# Nanobody design against a GntR family transcriptional regulator from Pseudomonadota

Target sequence: MAYHWNDSQPIYLQLADQIKDLILNEDVTTGEALPSVRQLAIDYQVNPITVSKSYQILVDEDLITKKRGLGMFVSDHAKKILHQQQRQEFIDHQWPQVLHKIAQLDIDIDALIESLEKTGRKP

Starting nanobody, numbered sequentially along the chain: QVQLQESGGGLVQAGGSLRLSCAASGSTSRINVTGWYRQAPGKQRELLASITSNGSTNYADSVKDRFTISRDNAKNTVYLQINSLKPEDTAVYYCNSRKRLFPLWTKQYWGQGTQVTVSS

Structure prediction before any mutation:
Amino acid sequence: MAYHWNDSQPIYLQLADQIKDLILNEDVTTGEALPSVRQLAIDYQVNPITVSKSYQILVDEDLITKKRGLGMFVSDHAKKILHQQQRQEFIDHQWPQVLHKIAQLDIDIDALIESLEKTGRKP
Amino acid sequence: QVQLQESGGGLVQAGGSLRLSCAASGSTSRINVTGWYRQAPGKQRELLASITSNGSTNYADSVKDRFTISRDNAKNTVYLQINSLKPEDTAVYYCNSRKRLFPLWTKQYWGQGTQVTVSS
């Protein structure tokens, strides 16, 4: 089955985000190799330049490193960096949008608070 | 990462039945196939049944009339009903899930296994 890209974002951003999710979820971990640019381009049926751009974003953010002659590898601090990035993005941008929607739709706040308490309240 | 926990094994008399459970936790999105395997002492691990994310099932010929694989998506749990058990079904039963990291790249996760012992 061919992979379906979201038309509202450049493919290289979506691919970079997918790789970030794999790192954050520990599906690939420190020191593991990622597929080569050519291998991943064939896999997703995209231009190799698109994969190269995705990998360059990840390199620029210190999430992966290039080891000459060996390929691209997950960096030692990648999960920590991603956790901080994702936490900050949620607090600064996503949560305010959720709060706006709650107000806009008159959603019952008590039900939401109960839901949050079930999901992961620490003792 | 995916953690798999098997349960439901035990001692049973020949002709009996057990239902094995494989509960998945962690990052379970993109799991595309879950299968049940078994390994008797001194033998290679063998695939018994598998179920895809779309619900398609496959069975080894040796068990397809006696074993049934099913899924409860709400519980992230895959079951193996094992009926008409024989002493030769005695083995450690393992759950395996395959997670698709990229369209052509998968990573496998194994549980620790549950012992099934069938007495004559």
């Amino acid at each position: 089955m061919a992979y379906h890209w979201n038309d509202s974002q450049p493919i290289y951003l979506q691919l970079a985000d997918q790789i970030k999710d794999l790192i954050l979820n520990e599906d690939v971990t420190t020191g593991e190799a990622l597929p080569s640019v050519r291998q991943l381009a064939i896999d997703y049926q995209v231009n190799p330049i698109t994969v190269s751009k995705s990998y360059q974003i990840l390199v620029d953010e210190d999430l992966i490193t290039k080891k000459r002659g060996l390929g691209m590898f997950v960096s030692d601090h990648a999960k920590k960096i991603l956790h901080q990035q994702q936490r900050q993005e949620f607090i600064d941008h996503q949560w305010p949008q959720v709060l706006h929607k709650i107000a806009q739709l008159d959603i019952d706040i008590d039900a939401l608070i109960e839901s949050l308490e079930k999901t992961g309240r620490k003792p | 990462q995916v953690q798999l926990q098997e349960s439901g094994g035990g001692l049973v008399q020949a002709g009996g039945s057990l239902r094995l459970s494989c509960a998945a936790s962690g990052s379970t999105s993109r799991i595309n196939v879950t299968g049940w395997y078994r390994q008797a002492p001194g033998k290679q691990r063998e695939l018994l049944a598998s179920i895809t994310s779309n619900g398609s099932t496959n069975y080894a010929d040796s068990v397809k009339d006696r074993f049934t694989i099913s899924r409860d998506n709400a519980k992230n749990t895959v079951y193996l009903q094992i009926n008409s058990l024989k002493p030769e079904d005695t083995a450690v039963y393992y759950c395996n899930s395959r997670k698709r990291l990229f369209p052509l790249w998968t990573k496998q996760y194994w549980g620790q296994g549950t012992q099934v012992t069938v007495s004559s």

Every structure and binding effect described here was computed rather than measured.

## CDR3 and the target's helices

The first candidate carried Phe102→Tyr in CDR3, and its predicted binding trailed that of the starting design, the initial template. Phe102 had packed against the target's Ile19, Leu22, Pro35, Leu40 and Tyr44. Tyrosine's hydroxyl may have been unwelcome in this largely nonpolar pocket, though no reliable pose emerged to show it.

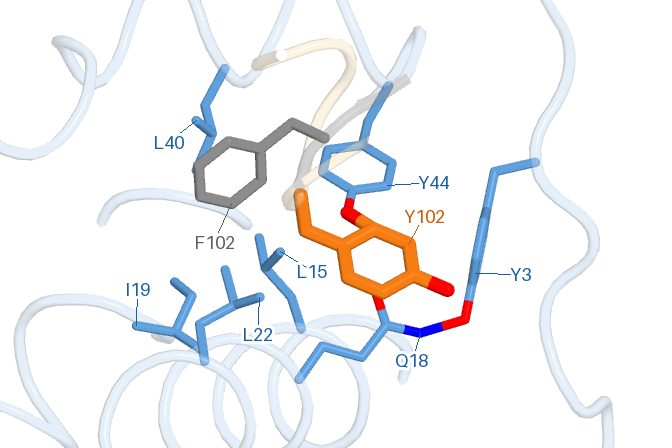
Phe102→Tyr near target Ile19, Leu22, Leu40 and Tyr44, with the old side chain gray, the new one orange and target residues blue. Throughout, dashed lines are the polar contacts of just the one model drawn; the discussion ignores those that don't recur across predictions.

With Leu101→Ile, Pro103→Ala and Tyr109→Trp, all in CDR3, predicted affinity fell. In the template, Leu101 lay against target Leu22 and Asp27, Pro103 rested on Asp43 and Tyr44, and Tyr109 hydrogen-bonded to Asp27. Tryptophan lacks tyrosine's hydroxyl, but the complex was too uncertain to single out a cause.

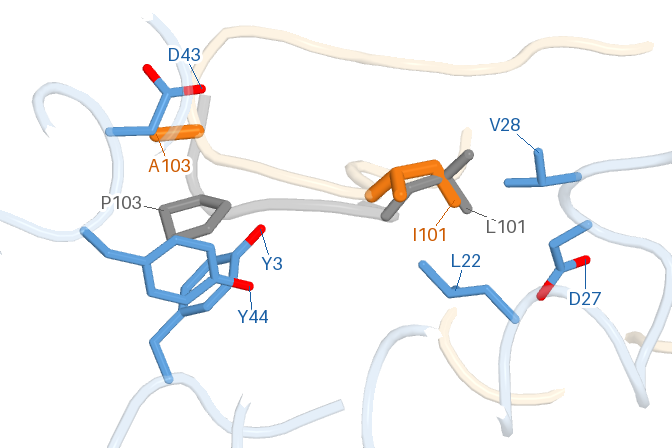
Leu101→Ile and Pro103→Ala beside target Leu22, Asp27, Asp43 and Tyr44.

Phe102→Ile, Pro103→Trp and Leu104→Tyr together seemed to hurt modelled binding. Leu104 had packed on target Asp43 and hydrogen-bonded to it through its backbone. Two new aromatic rings may have crowded the CDR3 tip against that helix, although this candidate could not be placed with confidence.

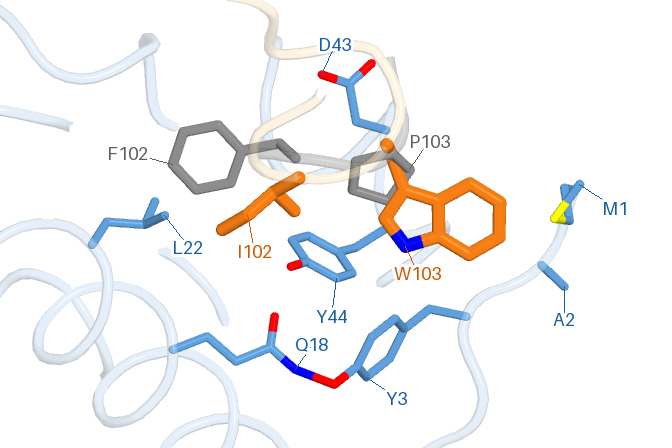
Phe102→Ile and Pro103→Trp with target Tyr3, Leu22, Asp43 and Tyr44.

Checked in silico, Arg30→Gly in CDR1 with Phe102→Leu and Pro103→Ala looked like a large upgrade, and this candidate became the template. Leu102 kept the pocket contacts with target Ile19, Leu22, Leu40 and Tyr44. Ala103 still packed on Asp43 and Tyr44 and added a backbone hydrogen bond to Tyr44, plausibly because alanine has the amide hydrogen that proline lacks. Arg30 had only grazed target Gln18, and glycine made no lasting contact.

Elsewhere, binder Ser27 moved its hydrogen bond from target Asn25 to Asp27, Trp105 reached target Leu34, and Leu104 lost its backbone bond to Asp43. The gain could not be assigned to any one mutation.

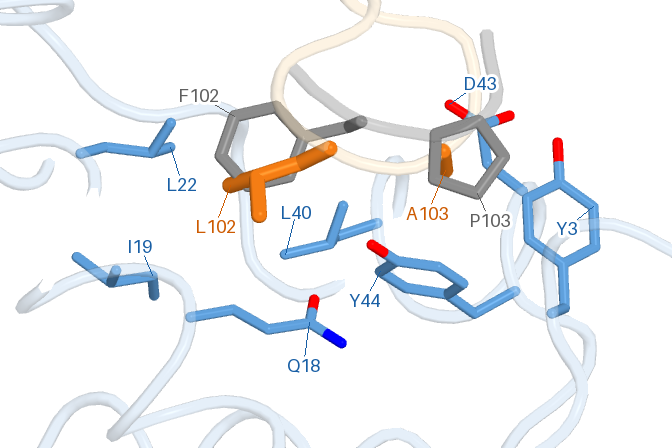
Phe102→Leu and Pro103→Ala among target Ile19, Leu22, Leu40, Asp43 and Tyr44.

Predicted binding by the Leu104→Gly candidate surpassed that of the template, so the glycine was carried forward. Leucine had packed on target Asp43, whereas glycine hardly touched it. Lost contact does not itself explain a gain, but glycine may have eased the loop's turn or removed an awkward pairing of a greasy side chain with a carboxylate.

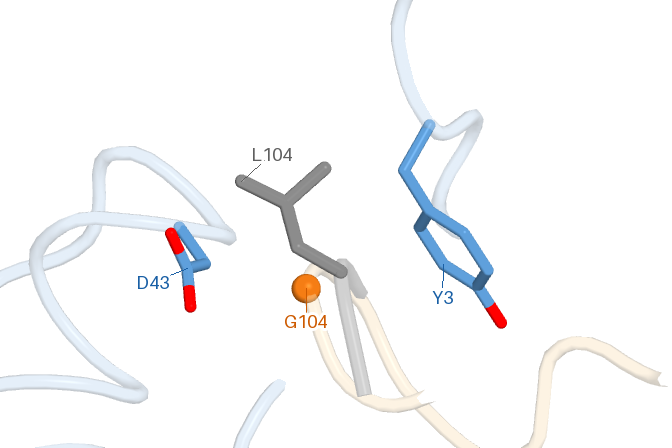
Leu104→Gly with target Tyr3 and Asp43.

## The flanks of CDR3 and the CDR1 edge

When Ala103→Leu, Gly104→Ala, Trp105→Phe and Lys107→Arg were combined in CDR3, predicted affinity fell sharply. Leu103 kept the backbone bond to target Tyr44 but traded Asp43 for Tyr3, while Ala104 packed on Asp43. Phe105 held target Val28 and Pro35 but lost Leu34. Arg107 reproduced lysine's salt bridge to target Glu32 and hydrogen bond to the Asp27 backbone. Extra bulk at the tip and the smaller ring at 105 were both plausible causes.

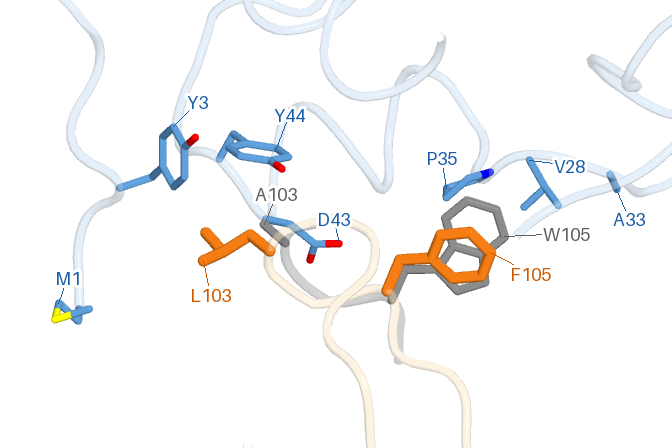
Ala103→Leu and Trp105→Phe near target Tyr3, Val28, Pro35, Asp43 and Tyr44.

Ser27→Asp in CDR1, with Gly104→Leu and Lys107→Pro, appeared very harmful to modelled binding. No dependable pose resulted, but each mutation was suspect. Aspartate put a negative charge where serine had bonded to the target's own Asp27, leucine undid the earlier gain at 104, and proline could not supply the salt bridge to target Glu32.

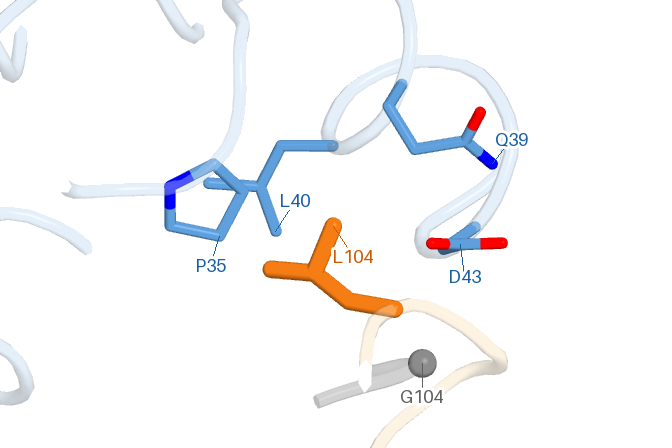
Gly104→Leu, laid onto the template's pose, near target Pro35, Gln39, Leu40 and Asp43.

In silico, Thr28→Ile in CDR1 plus Gly104→Asn, Trp105→Tyr and Lys107→Arg looked like a downgrade. Neither residue at binder position 28 made steady contact, and Arg107 again kept lysine's interactions. Asn104 hydrogen-bonded to target Asp43 and Tyr105 to the backbone of target Ala33. However, Tyr105 kept only Pro35 of tryptophan's packing partners, and binder Leu102 lost target Tyr44. The new hydrogen bonds perhaps could not make up for the lost packing.

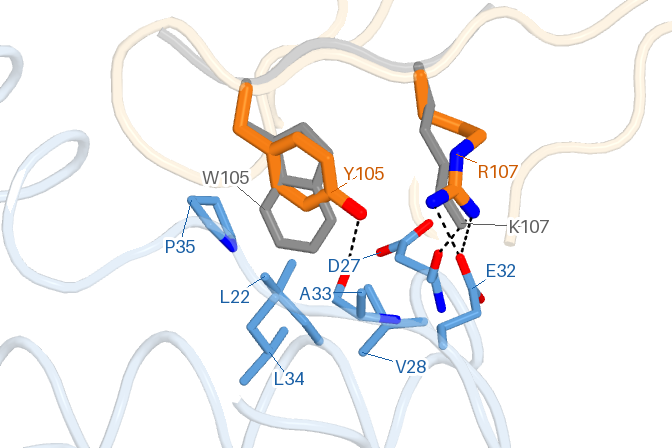
Trp105→Tyr and Lys107→Arg beside target Asp27, Val28, Glu32, Ala33, Leu34 and Pro35.

## Around the target's acidic residues

Predicted binding with Lys99→Tyr, Leu101→Phe and Ala103→Asp, all in CDR3, lagged far behind the template's. Tyrosine removed the charge that had formed a salt bridge with target Asp27, phenylalanine added bulk beside target Leu22, and aspartate placed an acid near target Asp43. Any of these could have mattered, and the placement was too doubtful to tell.

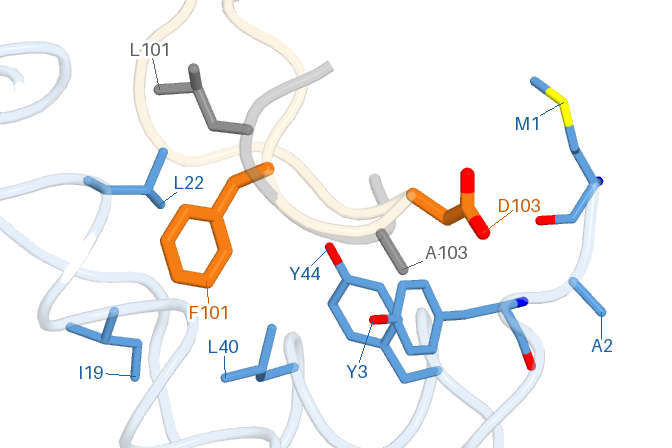
Ala103→Asp and Leu101→Phe with target Tyr3, Ile19, Leu22, Leu40 and Tyr44.

The next candidate combined Lys99→Tyr, Gly104→Asn, Trp105→Phe and Lys107→Tyr, and its computed affinity dropped steeply. It had no credible pose. Besides enlarging 104 and shrinking the ring at 105, it removed both lysines that had paired with target Asp27 and Glu32, probably a poor match for that acidic loop.

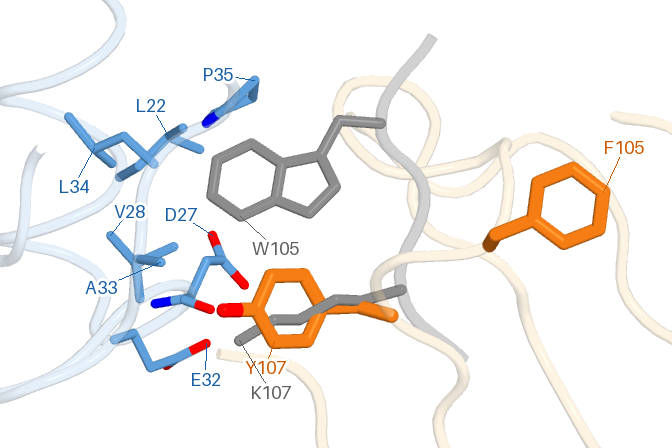
Trp105→Phe and Lys107→Tyr, laid onto the template's pose, near target Asp27, Val28, Glu32 and Pro35.

Ser27→Met, alone in CDR1, seemed to weaken predicted binding. Methionine still packed on target Asn25 but lost serine's hydrogen bond to target Asp27, suggesting that the small hydroxyl was useful at this edge.

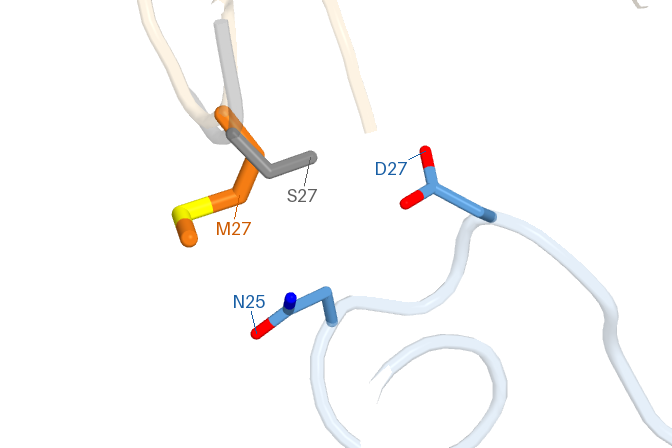
Ser27→Met beside target Asn25 and Asp27.

A computational check of Leu101→Arg, Leu102→Glu and Tyr109→Glu pointed to a major downgrade. The model settled on no convincing complex. Charges replaced both leucines that had covered target Leu22, and burying Glu102 in the nonpolar pocket would likely be costly. Glu109 also put an acid where tyrosine had bonded to target Asp27.

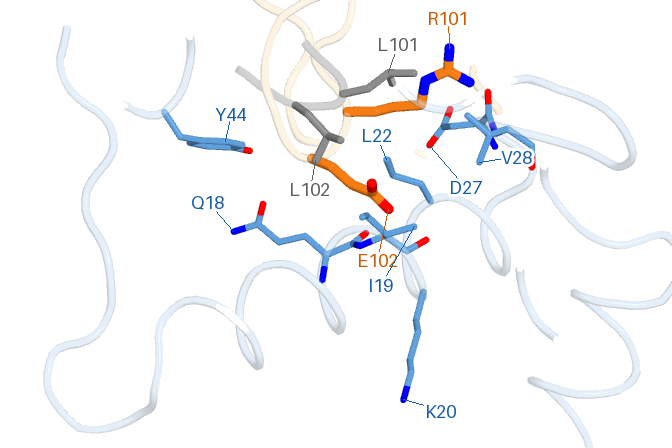
Leu102→Glu and Leu101→Arg, laid onto the template's pose, near target Ile19, Leu22, Asp27 and Tyr44.

The Gly104→Trp candidate's predicted binding fell well short of the template's. Tryptophan packed on target Asp43, which glycine had only brushed. As with leucine, more contact came with a poorer result, suggesting that this position benefited from flexibility or lack of bulk.

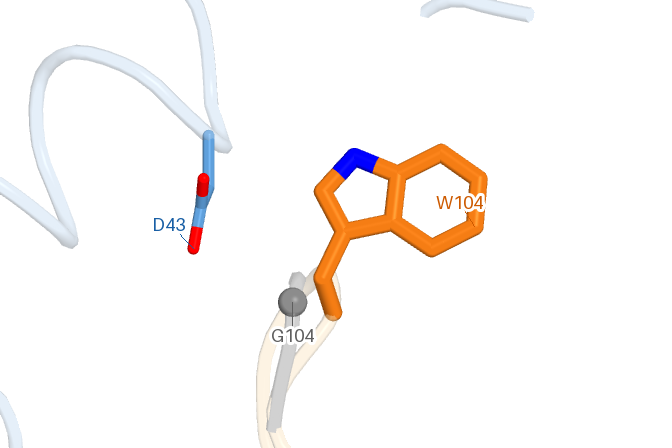
Gly104→Trp next to target Asp43.

With the single mutation Lys99→Gln, predicted affinity dropped greatly and the binding pose became uncertain. Glutamine is long and polar but neutral, so it could not replace the salt bridge to target Asp27. Together with the two Tyr99 candidates, this suggested that the positive charge helped anchor the binder.

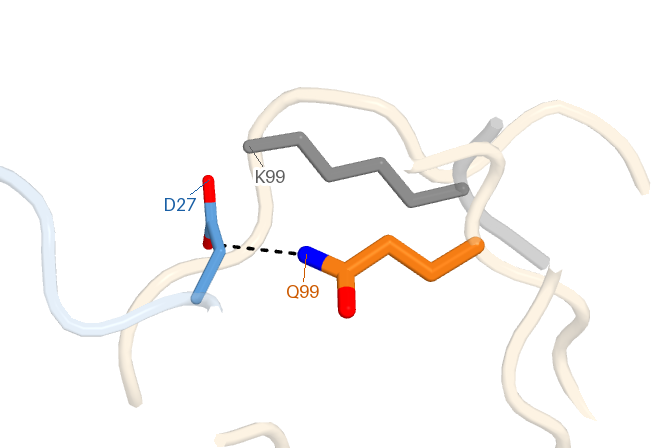
Lys99→Gln next to target Asp27.

## The hydrophobic pocket and its surroundings

Asn32→Ile in CDR1, with Arg100→Leu, Leu101→Ile and Gln108→Glu in CDR3, seemed to help modelled binding, and all four entered the template. Ile101 packed on target Leu22 and Asp27 as leucine had, and binder positions 32, 100 and 108 made no steady target contact before or after. The contacts left the gain unexplained, though an indirect effect on loop shape was possible. Ile101 had also been in a poorer candidate, so its own effect remained unknown.

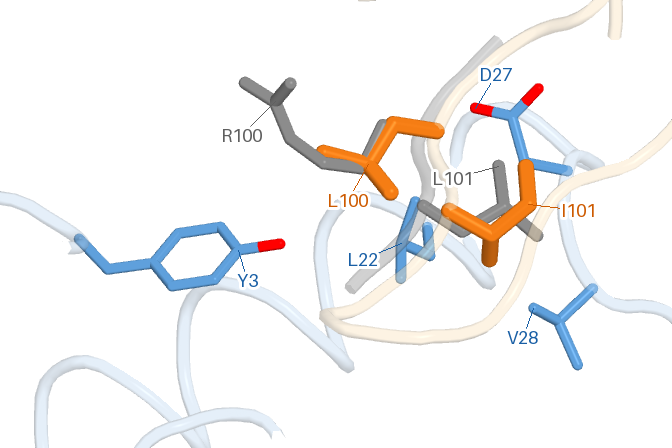
Leu101→Ile and Arg100→Leu with target Tyr3, Leu22, Asp27 and Val28.

Tested in silico, Leu102→Thr, Ala103→Val, Gly104→Ser and Tyr109→Ser looked like a severe downgrade. Thr102 kept target Tyr44 but gave up Gln18, Ile19, Leu22, Pro35 and Leu40, instead packing on and hydrogen-bonding to Asp43. Val103 lost the backbone bond to Tyr44, and Ser109 lost what had become a faint contact with Asp27. Ser104 gained hydrogen bonds to target Gln39 and Asp43, Ile101 gained a backbone bond to target Tyr3, and Trp105 reached target Leu22. These additions apparently could not offset the vacated pocket and other losses.

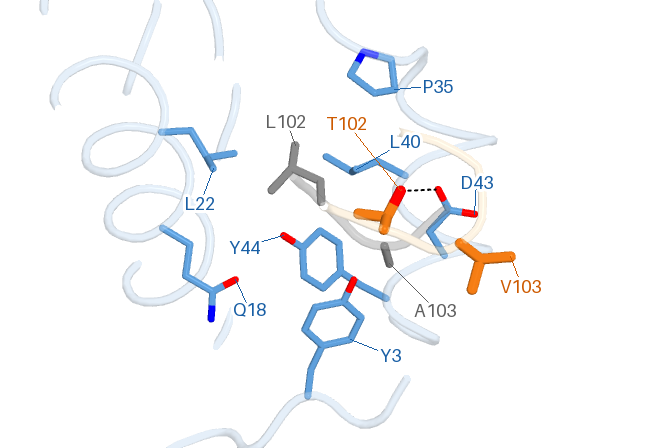
Leu102→Thr and Ala103→Val among target Leu22, Pro35, Leu40, Asp43 and Tyr44.

## What the target wants from a binder

The best design carried Arg30→Gly, Asn32→Ile, Arg100→Leu, Leu101→Ile, Phe102→Leu, Pro103→Ala, Leu104→Gly and Gln108→Glu. It was predicted to bind far better than the starting nanobody, with moderate confidence in the modelled interface.

Its sequence: QVQLQESGGGLVQAGGSLRLSCAASGSTSGIIVTGWYRQAPGKQRELLASITSNGSTNYADSVKDRFTISRDNAKNTVYLQINSLKPEDTAVYYCNSRKLILAGWTKEYWGQGTQVTVSS

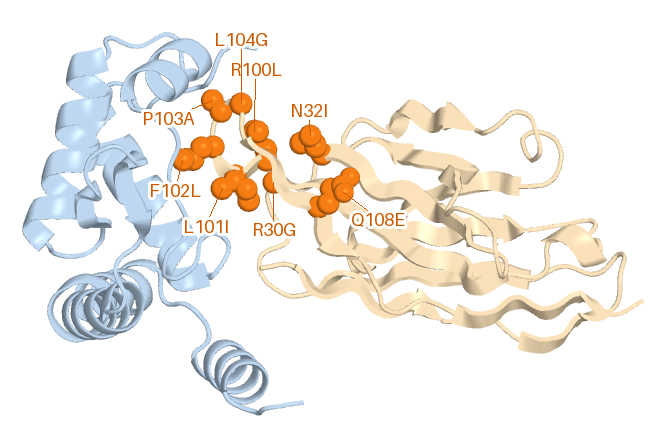
The whole final complex, with the target pale blue, the binder pale orange and side chains that differ from the start as orange spheres.

The predictions favored a hydrophobic CDR3 tip flanked by positive charges. Binder Leu102 filled the pocket formed by target Gln18, Ile19, Leu22, Pro35, Leu40 and Tyr44, with an aliphatic residue at 101 against Leu22. Small residues followed: Ala103, whose backbone bonded to target Tyr44, and Gly104. Trp105 covered target Val28 and Pro35.

Along the target's acidic loop and neighboring Asn25, the models favored Lys99 paired with Asp27, a basic residue at 107 paired with Glu32, and binder Ser27 hydrogen-bonded to Asp27. The framework residue Gln1 added backbone bonds to Asn25 and Asp27.

Single mutations argued against neutralizing Lys99, adding bulk at 104, replacing Ser27 with methionine or putting tyrosine at 102. Combined mutations argued less directly against polar or charged residues at 102, larger side chains at 103, smaller rings at 105 and losing the charge at 107. Throughout, the predictions favored keeping the pocket filled and the salt bridges intact over adding hydrogen bonds around the rim.